Side-chain changes in a nanobody against a UPF0033 domain protein

The target was a bacterial UPF0033 domain-containing protein. Its site consisted of β-strands together with neighbouring loops and a helical stretch.

Target sequence: MVSLDLRNLIIPFCLLKASNAFLSLKKGDILEILCDDQENFKNLMKIIPSDSCELISVKDLDETASGWKVQLKKINL

Starting nanobody sequence: QVQLVESGGGLVQAGGSLRLSCAASGSTSRISQMGWYRQAPGKQRDFLAVITERSRQIYADSVKGRFTISRDNAKNTAYLQMNSLKVEDTAVYYCAAGTEEDGPLLYWGQGTQVTVSS

The predicted pose of the binder on its target:
Amino acid sequence: MVSLDLRNLIIPFCLLKASNAFLSLKKGDILEILCDDQENFKNLMKIIPSDSCELISVKDLDETASGWKVQLKKINL
Amino acid sequence: QVQLVESGGGLVQAGGSLRLSCAASGSTSRISQMGWYRQAPGKQRDFLAVITERSRQIYADSVKGRFTISRDNAKNTAYLQMNSLKVEDTAVYYCAAGTEEDGPLLYWGQGTQVTVSS
């Protein structure tokens, strides 16, 4: 599992880091992403090919934090 | 450990609406997330939407603006409101859930058929 903390990063650096990490994954690997900005996450999900990943987890980080954690599994490419 | 029961599927004309429900039971820990997926015959399973315990909502681009996920934490129930349905929305719709202890969306319902006719 590869984990990226994208909190407090700005576009385009956060998108480039996540895209590069996802492209380097093997089939079945999980990319974990820590997010704090919904627009950045929305743009990230548009860049990662939807036919090459499956969202398998979304969790709030803690009761006081605004951030969340997402796990994406690389599939069949 | 967690049992999920979907309801609300059926036949609807294009342009119509359906509301799916998913009731979770049997969990000894809090359900941290609930989500909806669908699968048409011969196709890969599609993610649709997920909602967290704090009601953070994430949607697939293909359904954003037409589908709305919601949750009643007291009932451990998730809902999927589907509006402006199209023939290509025809599929078996699956509810999924994850707990605090187990992590990812490991628990799955048996699915409910949604058929959209032109």

Residues are numbered sequentially along each chain, not by an antibody scheme. The binder's three variable loops (CDR1 to CDR3) and part of its framework lay against the target strand running from Leu55 to Asp60. Every structure and outcome described here came from computation, not from measurement. Each trial made a pair of changes to the running best binder, initially the starting design.

Trial 1 combined Gln33→Ala in CDR1 with Ile58→Leu in CDR2. Gln33 had hydrogen-bonded to the backbone of target Val58, and Ile58 had rested against target Phe41 and Val58. The pair probably left the binder holding the target less tightly, according to the prediction, and was dropped. No reliable binding pose emerged to show which change was responsible.

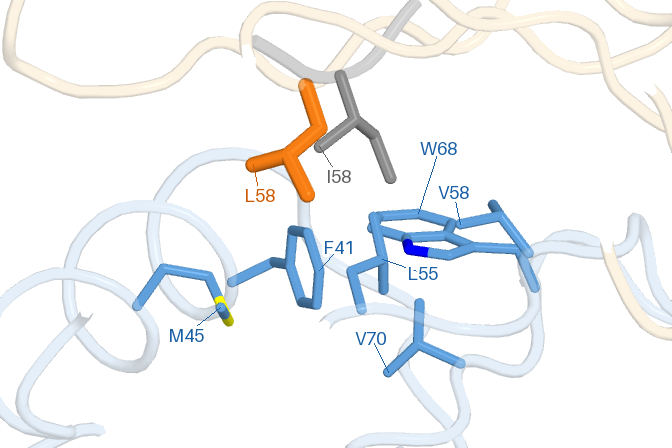
Binder Ile58→Leu near target Phe41, Val58 and Trp68, with the old side chain gray, the new one orange and target residues blue. Dashes in these pictures mark polar contacts in a single prediction; the text goes by what most predictions agree on, which may be fewer bonds.

Trial 2 made Arg56→Gly in CDR2 and Thr99→Ala in CDR3. Arg56 had formed a salt bridge with target Asp60 and leaned on target Trp68, while Thr99 had grazed target Lys59. The predicted effect was a looser hold, and neither change was kept. The variant's placement was uncertain, but glycine has no side chain to cover a tryptophan ring, which may have mattered.

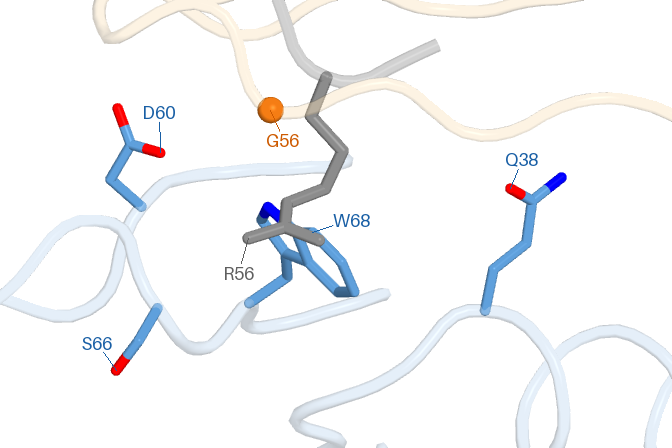
Binder Arg56→Gly beside target Asp60 and Trp68.

Trial 3 paired Gln33→Ala with Leu105→Phe in CDR3. Gln33 had bonded to target Val58, and Leu105 had met target Ile56 through both packing and a backbone-to-backbone hydrogen bond. The pair was computed to be roughly affinity-neutral and was not adopted. Ala33 only brushed target Val58, whereas Phe105 preserved both of leucine's interactions. Either the glutamine's bond was dispensable here or phenylalanine made up for it.

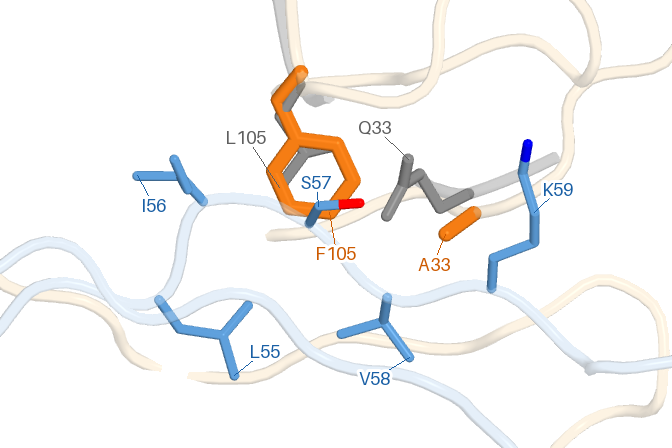
Binder Leu105→Phe and Gln33→Ala along target Leu55 to Lys59.

Trial 4 introduced Gln33→Asp and, in CDR2, Arg54→Met. Gln33 had bonded to target Val58, while Arg54 had lain against target Asp60 and hydrogen-bonded to it through its own backbone. The changes pushed predicted binding sharply downward and were discarded. No dependable pose was found. Adding a negative charge and removing a positive one may have suited the acidic region around target Asp60 poorly.

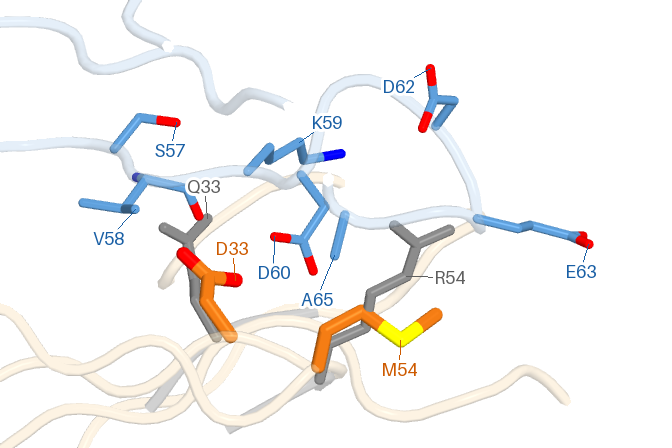
Binder Arg54→Met and Gln33→Asp near target Val58, Asp60 and Glu63.

Trial 5 tried Gly103→Asn and Pro104→Arg in CDR3. The glycine had lightly touched target Ser57 and Lys59, and the proline target Ile56 and Ser57. When these changes were introduced, modelled binding was essentially unchanged, so the running best stood. Asn103 hydrogen-bonded to target Ser57 and Lys59, and Arg104 packed against target Ile56. The new polar bonds may merely have replaced bonds to water.

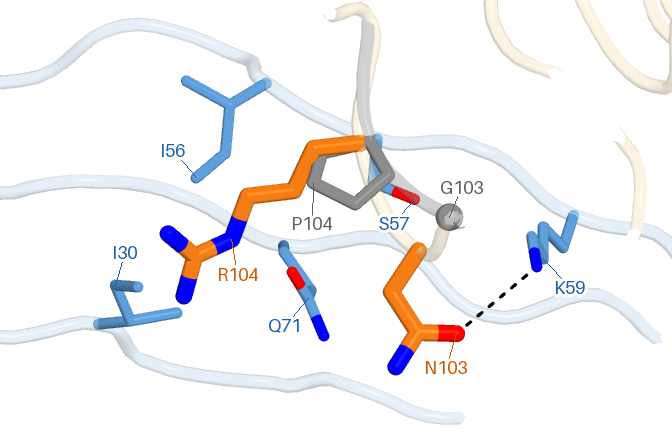
Binder Pro104→Arg and Gly103→Asn near target Ile56, Ser57 and Lys59.

Trial 6 combined Thr52→Asn in CDR2 with Pro104→His. Thr52 had sat against target Val58 and Asp60, hydrogen-bonding to the latter, and Pro104 had skimmed the same strand. Next to the running best, this variant was predicted to bind far worse and was set aside. It could not be placed reliably. Threonine offers a methyl and a hydroxyl in little space, a combination asparagine may have failed to replace.

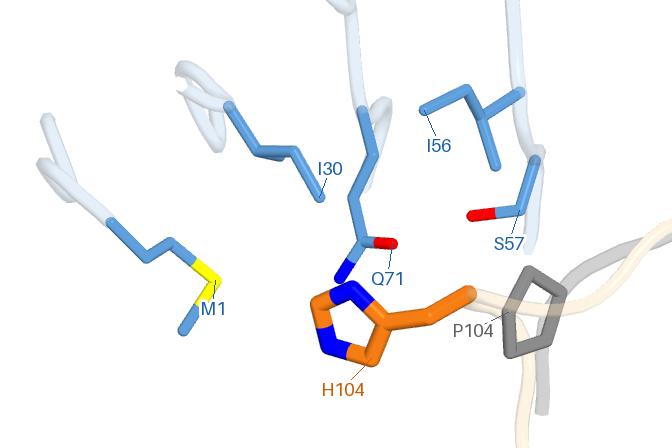
Binder Pro104→His near target Ile56, Ser57 and Gln71.

Trial 7 joined Arg56→Leu to Leu105→Phe. Arg56 had engaged target Asp60 and Trp68, and Leu105 target Ile56. By prediction, the pair left the binder gripping the target more tightly, and it became the running best. Leu56 gave up the salt bridge and settled against target Gln38 and Trp68. Phe105 kept the backbone bond and packing with target Ile56, which binder Pro104 now also pressed against. Since Phe105 had brought no net gain in trial 3, leucine's nonpolar fit beside the tryptophan was a plausible contributor, though it was not tested alone.

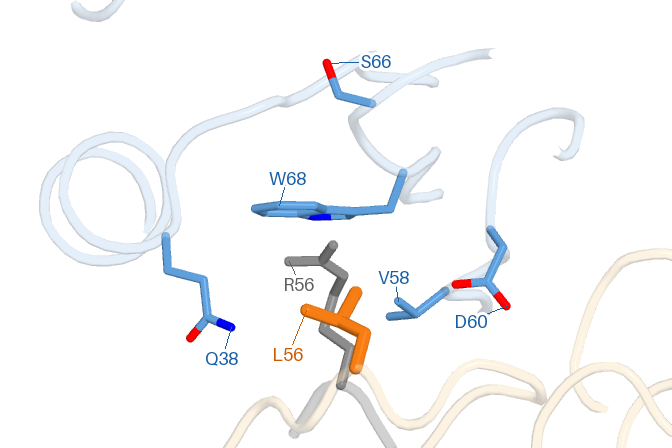
Binder Arg56→Leu beside target Gln38, Asp60 and Trp68.

Trial 8 made Pro104→Met and Phe105→Asn, replacing neighbours that both rested on target Ile56. The computed effect was a much looser hold, and the changes were dropped. There was no trustworthy pose to inspect, but polar asparagine would likely have been a poor partner for isoleucine's hydrocarbon side chain.

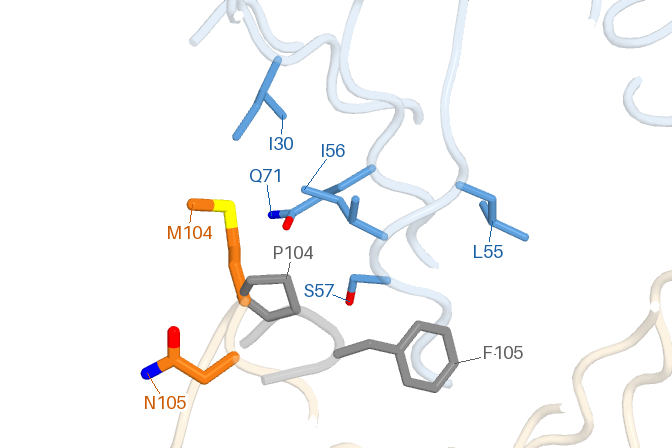
Binder Pro104→Met and Phe105→Asn near target Leu55, Ile56 and Ser57.

Trial 9 paired Gln33→Thr with Gln57→Pro in CDR2. In the running best, Gln33 had packed against and hydrogen-bonded to target Ser57 and Val58, and the backbone of Gln57 had bonded to target Gln38. The prediction marked the pair as strongly affinity-reducing, and it was not kept. The pose was unresolved, although threonine may have been too short to reach glutamine's partners.

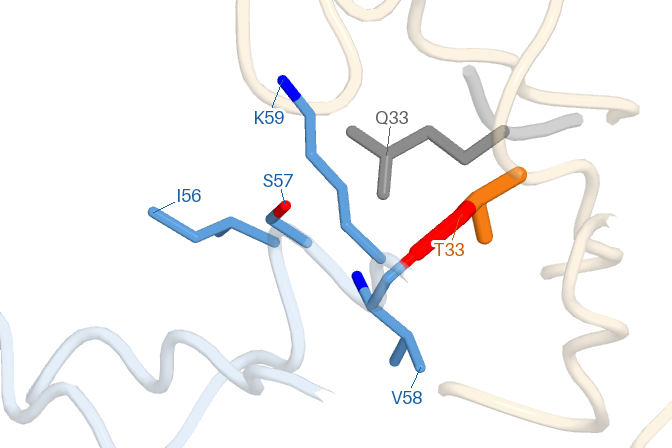
Binder Gln33→Thr beside target Ser57, Val58 and Lys59.

Trial 10 tried Leu56→Arg and Gly103→Asp. Leu56 had contacted target Gln38 and Trp68, and Gly103 had brushed target Ser57 and Lys59. Together they pushed predicted binding downward and were rejected. Arg56 regained its salt bridge to target Asp60, and Asp103 formed others with target Lys59 and Lys69. However, Asp103 also sat near the like-charged target Glu32, and binder Gln33 lost its hydrogen bonds. Those costs, or the loss of leucine, apparently outweighed the added charge pairs.

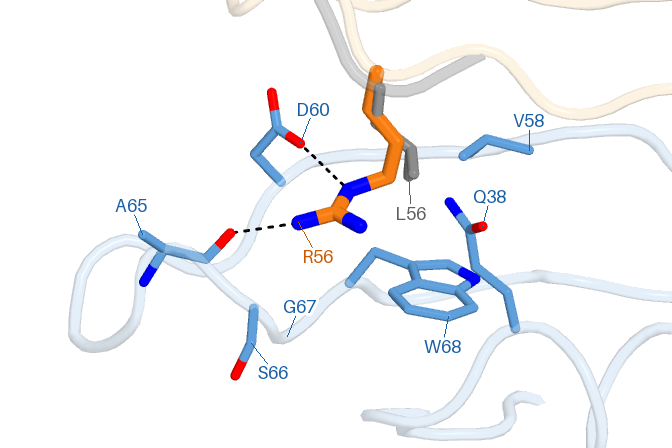
Binder Leu56→Arg near target Asp60, Ala65 and Trp68.

Trial 11 combined Gln57→Pro with Pro104→Leu. Gln57 had made its backbone bond to target Gln38, and Pro104 had lain against target Ile56. When the pair entered the running best, modelled binding was greatly weakened, so it was not retained. No convincing pose was available to explain this. Moving prolines into one loop and out of another could have altered the shape of either.

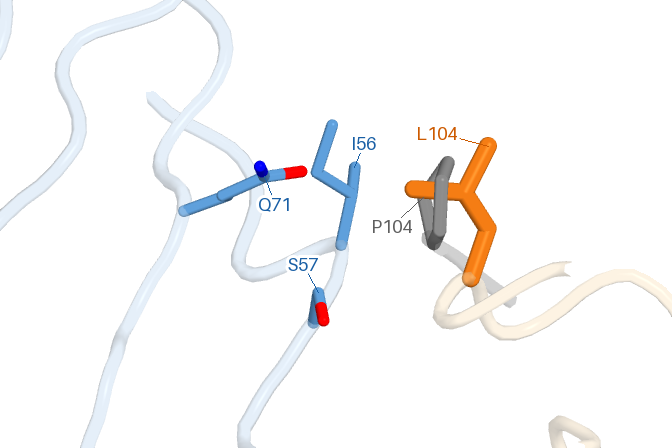
Binder Pro104→Leu near target Ile56, Ser57 and Gln71.

Trial 12 combined Gln57→Pro with Ile58→Leu. Gln57 had bonded to target Gln38, and Ile58 had packed among target Phe41, Val58 and Trp68. Next to the running best, this variant was predicted to bind far better, and it took over that role. Pro57 kept the backbone bond, while Leu58 retained isoleucine's partners and added target Gln38. Binder Leu56 traded target Gln38 for target Ala65 and Gly67, and binder Asp61 reached target Lys42, although binder Gln33 lost its bond to target Val58.

Both changes had previously appeared only in losing pairs. Perhaps proline held the backbone in a shape that let the adjacent leucine fit the aromatic patch, or perhaps their earlier partners had caused those losses.

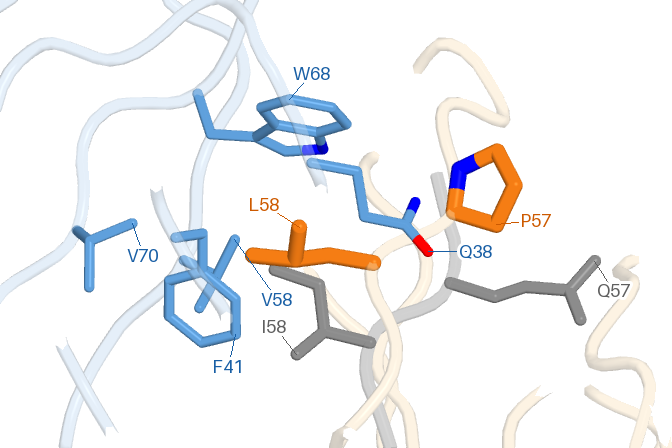
Binder Ile58→Leu and Gln57→Pro near target Gln38, Phe41, Val58 and Trp68.

Trial 13 made Tyr59→Asp in CDR2 and Phe105→Asp. Tyr59 had only grazed target Gln38, Phe41 and Lys42, while Phe105 had held target Ile56. The pair was expected to leave the binder attached much less tightly and was discarded. Asp59 formed a salt bridge with target Lys42, but Asp105 made no lasting contact. The new charge pair probably could not repay the lost packing and backbone bond.

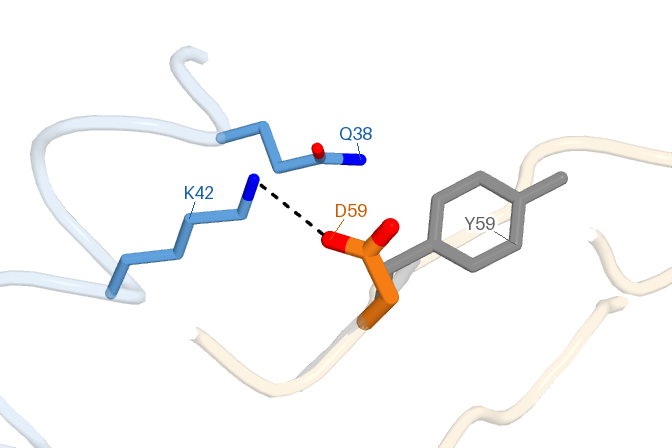
Binder Tyr59→Asp beside target Gln38 and Lys42.

Trial 14 introduced Thr52→Met and Gly103→Asp. Thr52 had lain along target Val58 to Asp60, hydrogen-bonding to the aspartate, and Gly103 had skimmed target Ser57 and Lys59. The predicted hold was far looser, and the running best stayed. Met52 reached target Trp68 but lost target Asp60, while Asp103 made a salt bridge with target Lys59. Binder Leu56 left target Ala65 and Gly67, and binder Glu53 approached the like-charged target Asp60, suggesting that the longer methionine had disturbed CDR2.

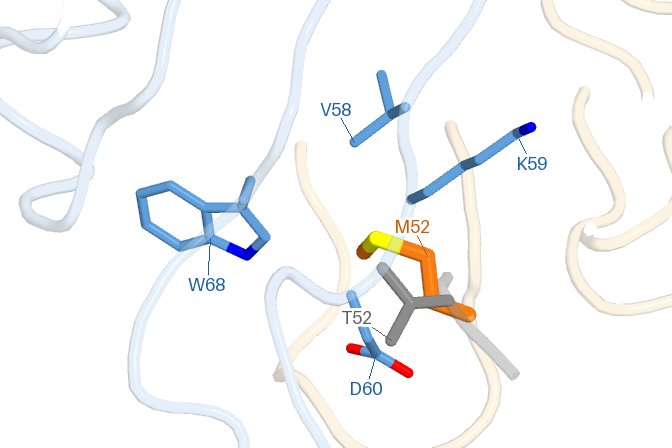
Binder Thr52→Met near target Val58, Lys59, Asp60 and Trp68.

Trial 15 paired Leu56→Glu with Phe105→Ser. Leu56 had nestled against target Ala65, Gly67 and Trp68, and Phe105 against target Ile56. The pair was computed to be strongly affinity-reducing and was dropped. Glu56 made only a backbone hydrogen bond to target Trp68, and Ser105 had no stable partner. Losing nonpolar packing in both loops was the likely cause.

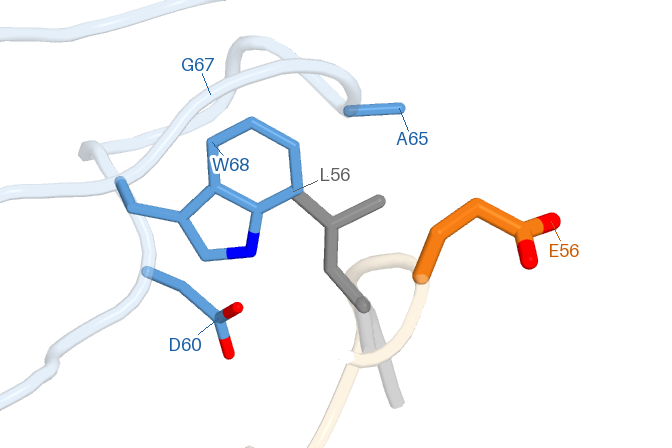
Binder Leu56→Glu near target Asp60, Ala65, Gly67 and Trp68.

Trial 16 tried Leu56→Phe and Pro104→Leu. Leu56 had covered target Ala65, Gly67 and Trp68, whereas Pro104 had by now only faint contact with target Ile56 and Ser57. These changes drove predicted binding steeply downward and were not kept. The binder's position remained uncertain. A rigid ring may have been too bulky at position 56, but Pro104→Leu had also accompanied a large loss in trial 11.

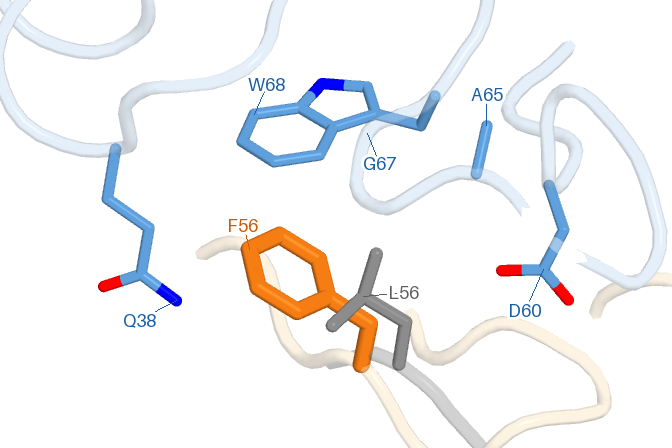
Binder Leu56→Phe near target Ala65, Gly67 and Trp68.

Trial 17 made Ser32→Asp in CDR1 and Thr52→His. Ser32 had just reached target Lys59, and Thr52 had packed along the strand and bonded to target Asp60. When the pair was introduced, modelled binding was greatly weakened, and the running best stood. No reliable pose emerged, but the result fitted the idea that position 52 had little room for anything larger than threonine.

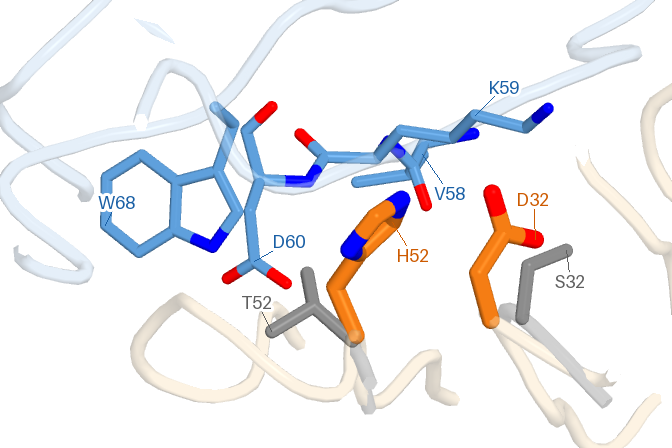
Binder Thr52→His and Ser32→Asp, laid onto the earlier design's pose, near target Val58, Lys59, Asp60 and Trp68.

The overall best was the design from trial 12, carrying Arg56→Leu, Gln57→Pro, Ile58→Leu and Leu105→Phe. It was predicted to bind far better than the starting nanobody, with moderate confidence in the modelled interface.

Final sequence: QVQLVESGGGLVQAGGSLRLSCAASGSTSRISQMGWYRQAPGKQRDFLAVITERSLPLYADSVKGRFTISRDNAKNTAYLQMNSLKVEDTAVYYCAAGTEEDGPFLYWGQGTQVTVSS

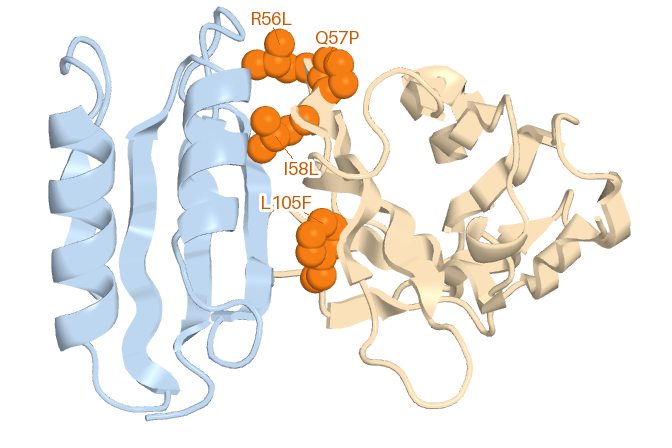
The whole final complex, with the target pale blue, the binder pale orange and side chains that differ from the start as orange spheres.

Because changes always came in pairs, preferences at single positions remained inferences. The predictions favored a CDR2 with medium-sized nonpolar side chains over target Phe41, Val58 and Trp68: leucines at binder positions 56 and 58, with proline between them. They also favored compact Thr52, bonded to target Asp60, and a hydrophobic leucine or phenylalanine at binder position 105, against target Ile56. Around this core, the best design kept binder Gln33 bonded to target Ser57, binder Arg54 against target Asp60 and Glu63, and binder Tyr37 and Phe47 at target Leu55. Binder Asp61 and Lys64 formed salt bridges with target Lys46 and Glu39, respectively.

The predictions disfavored variants with polar or charged residues at binder position 105, larger ones at 52, aspartate or threonine at 33, or glycine, glutamate or phenylalanine at 56. Above all, they favored preserving snug nonpolar packing and the backbone bond to target Ile56 over adding salt bridges at their expense.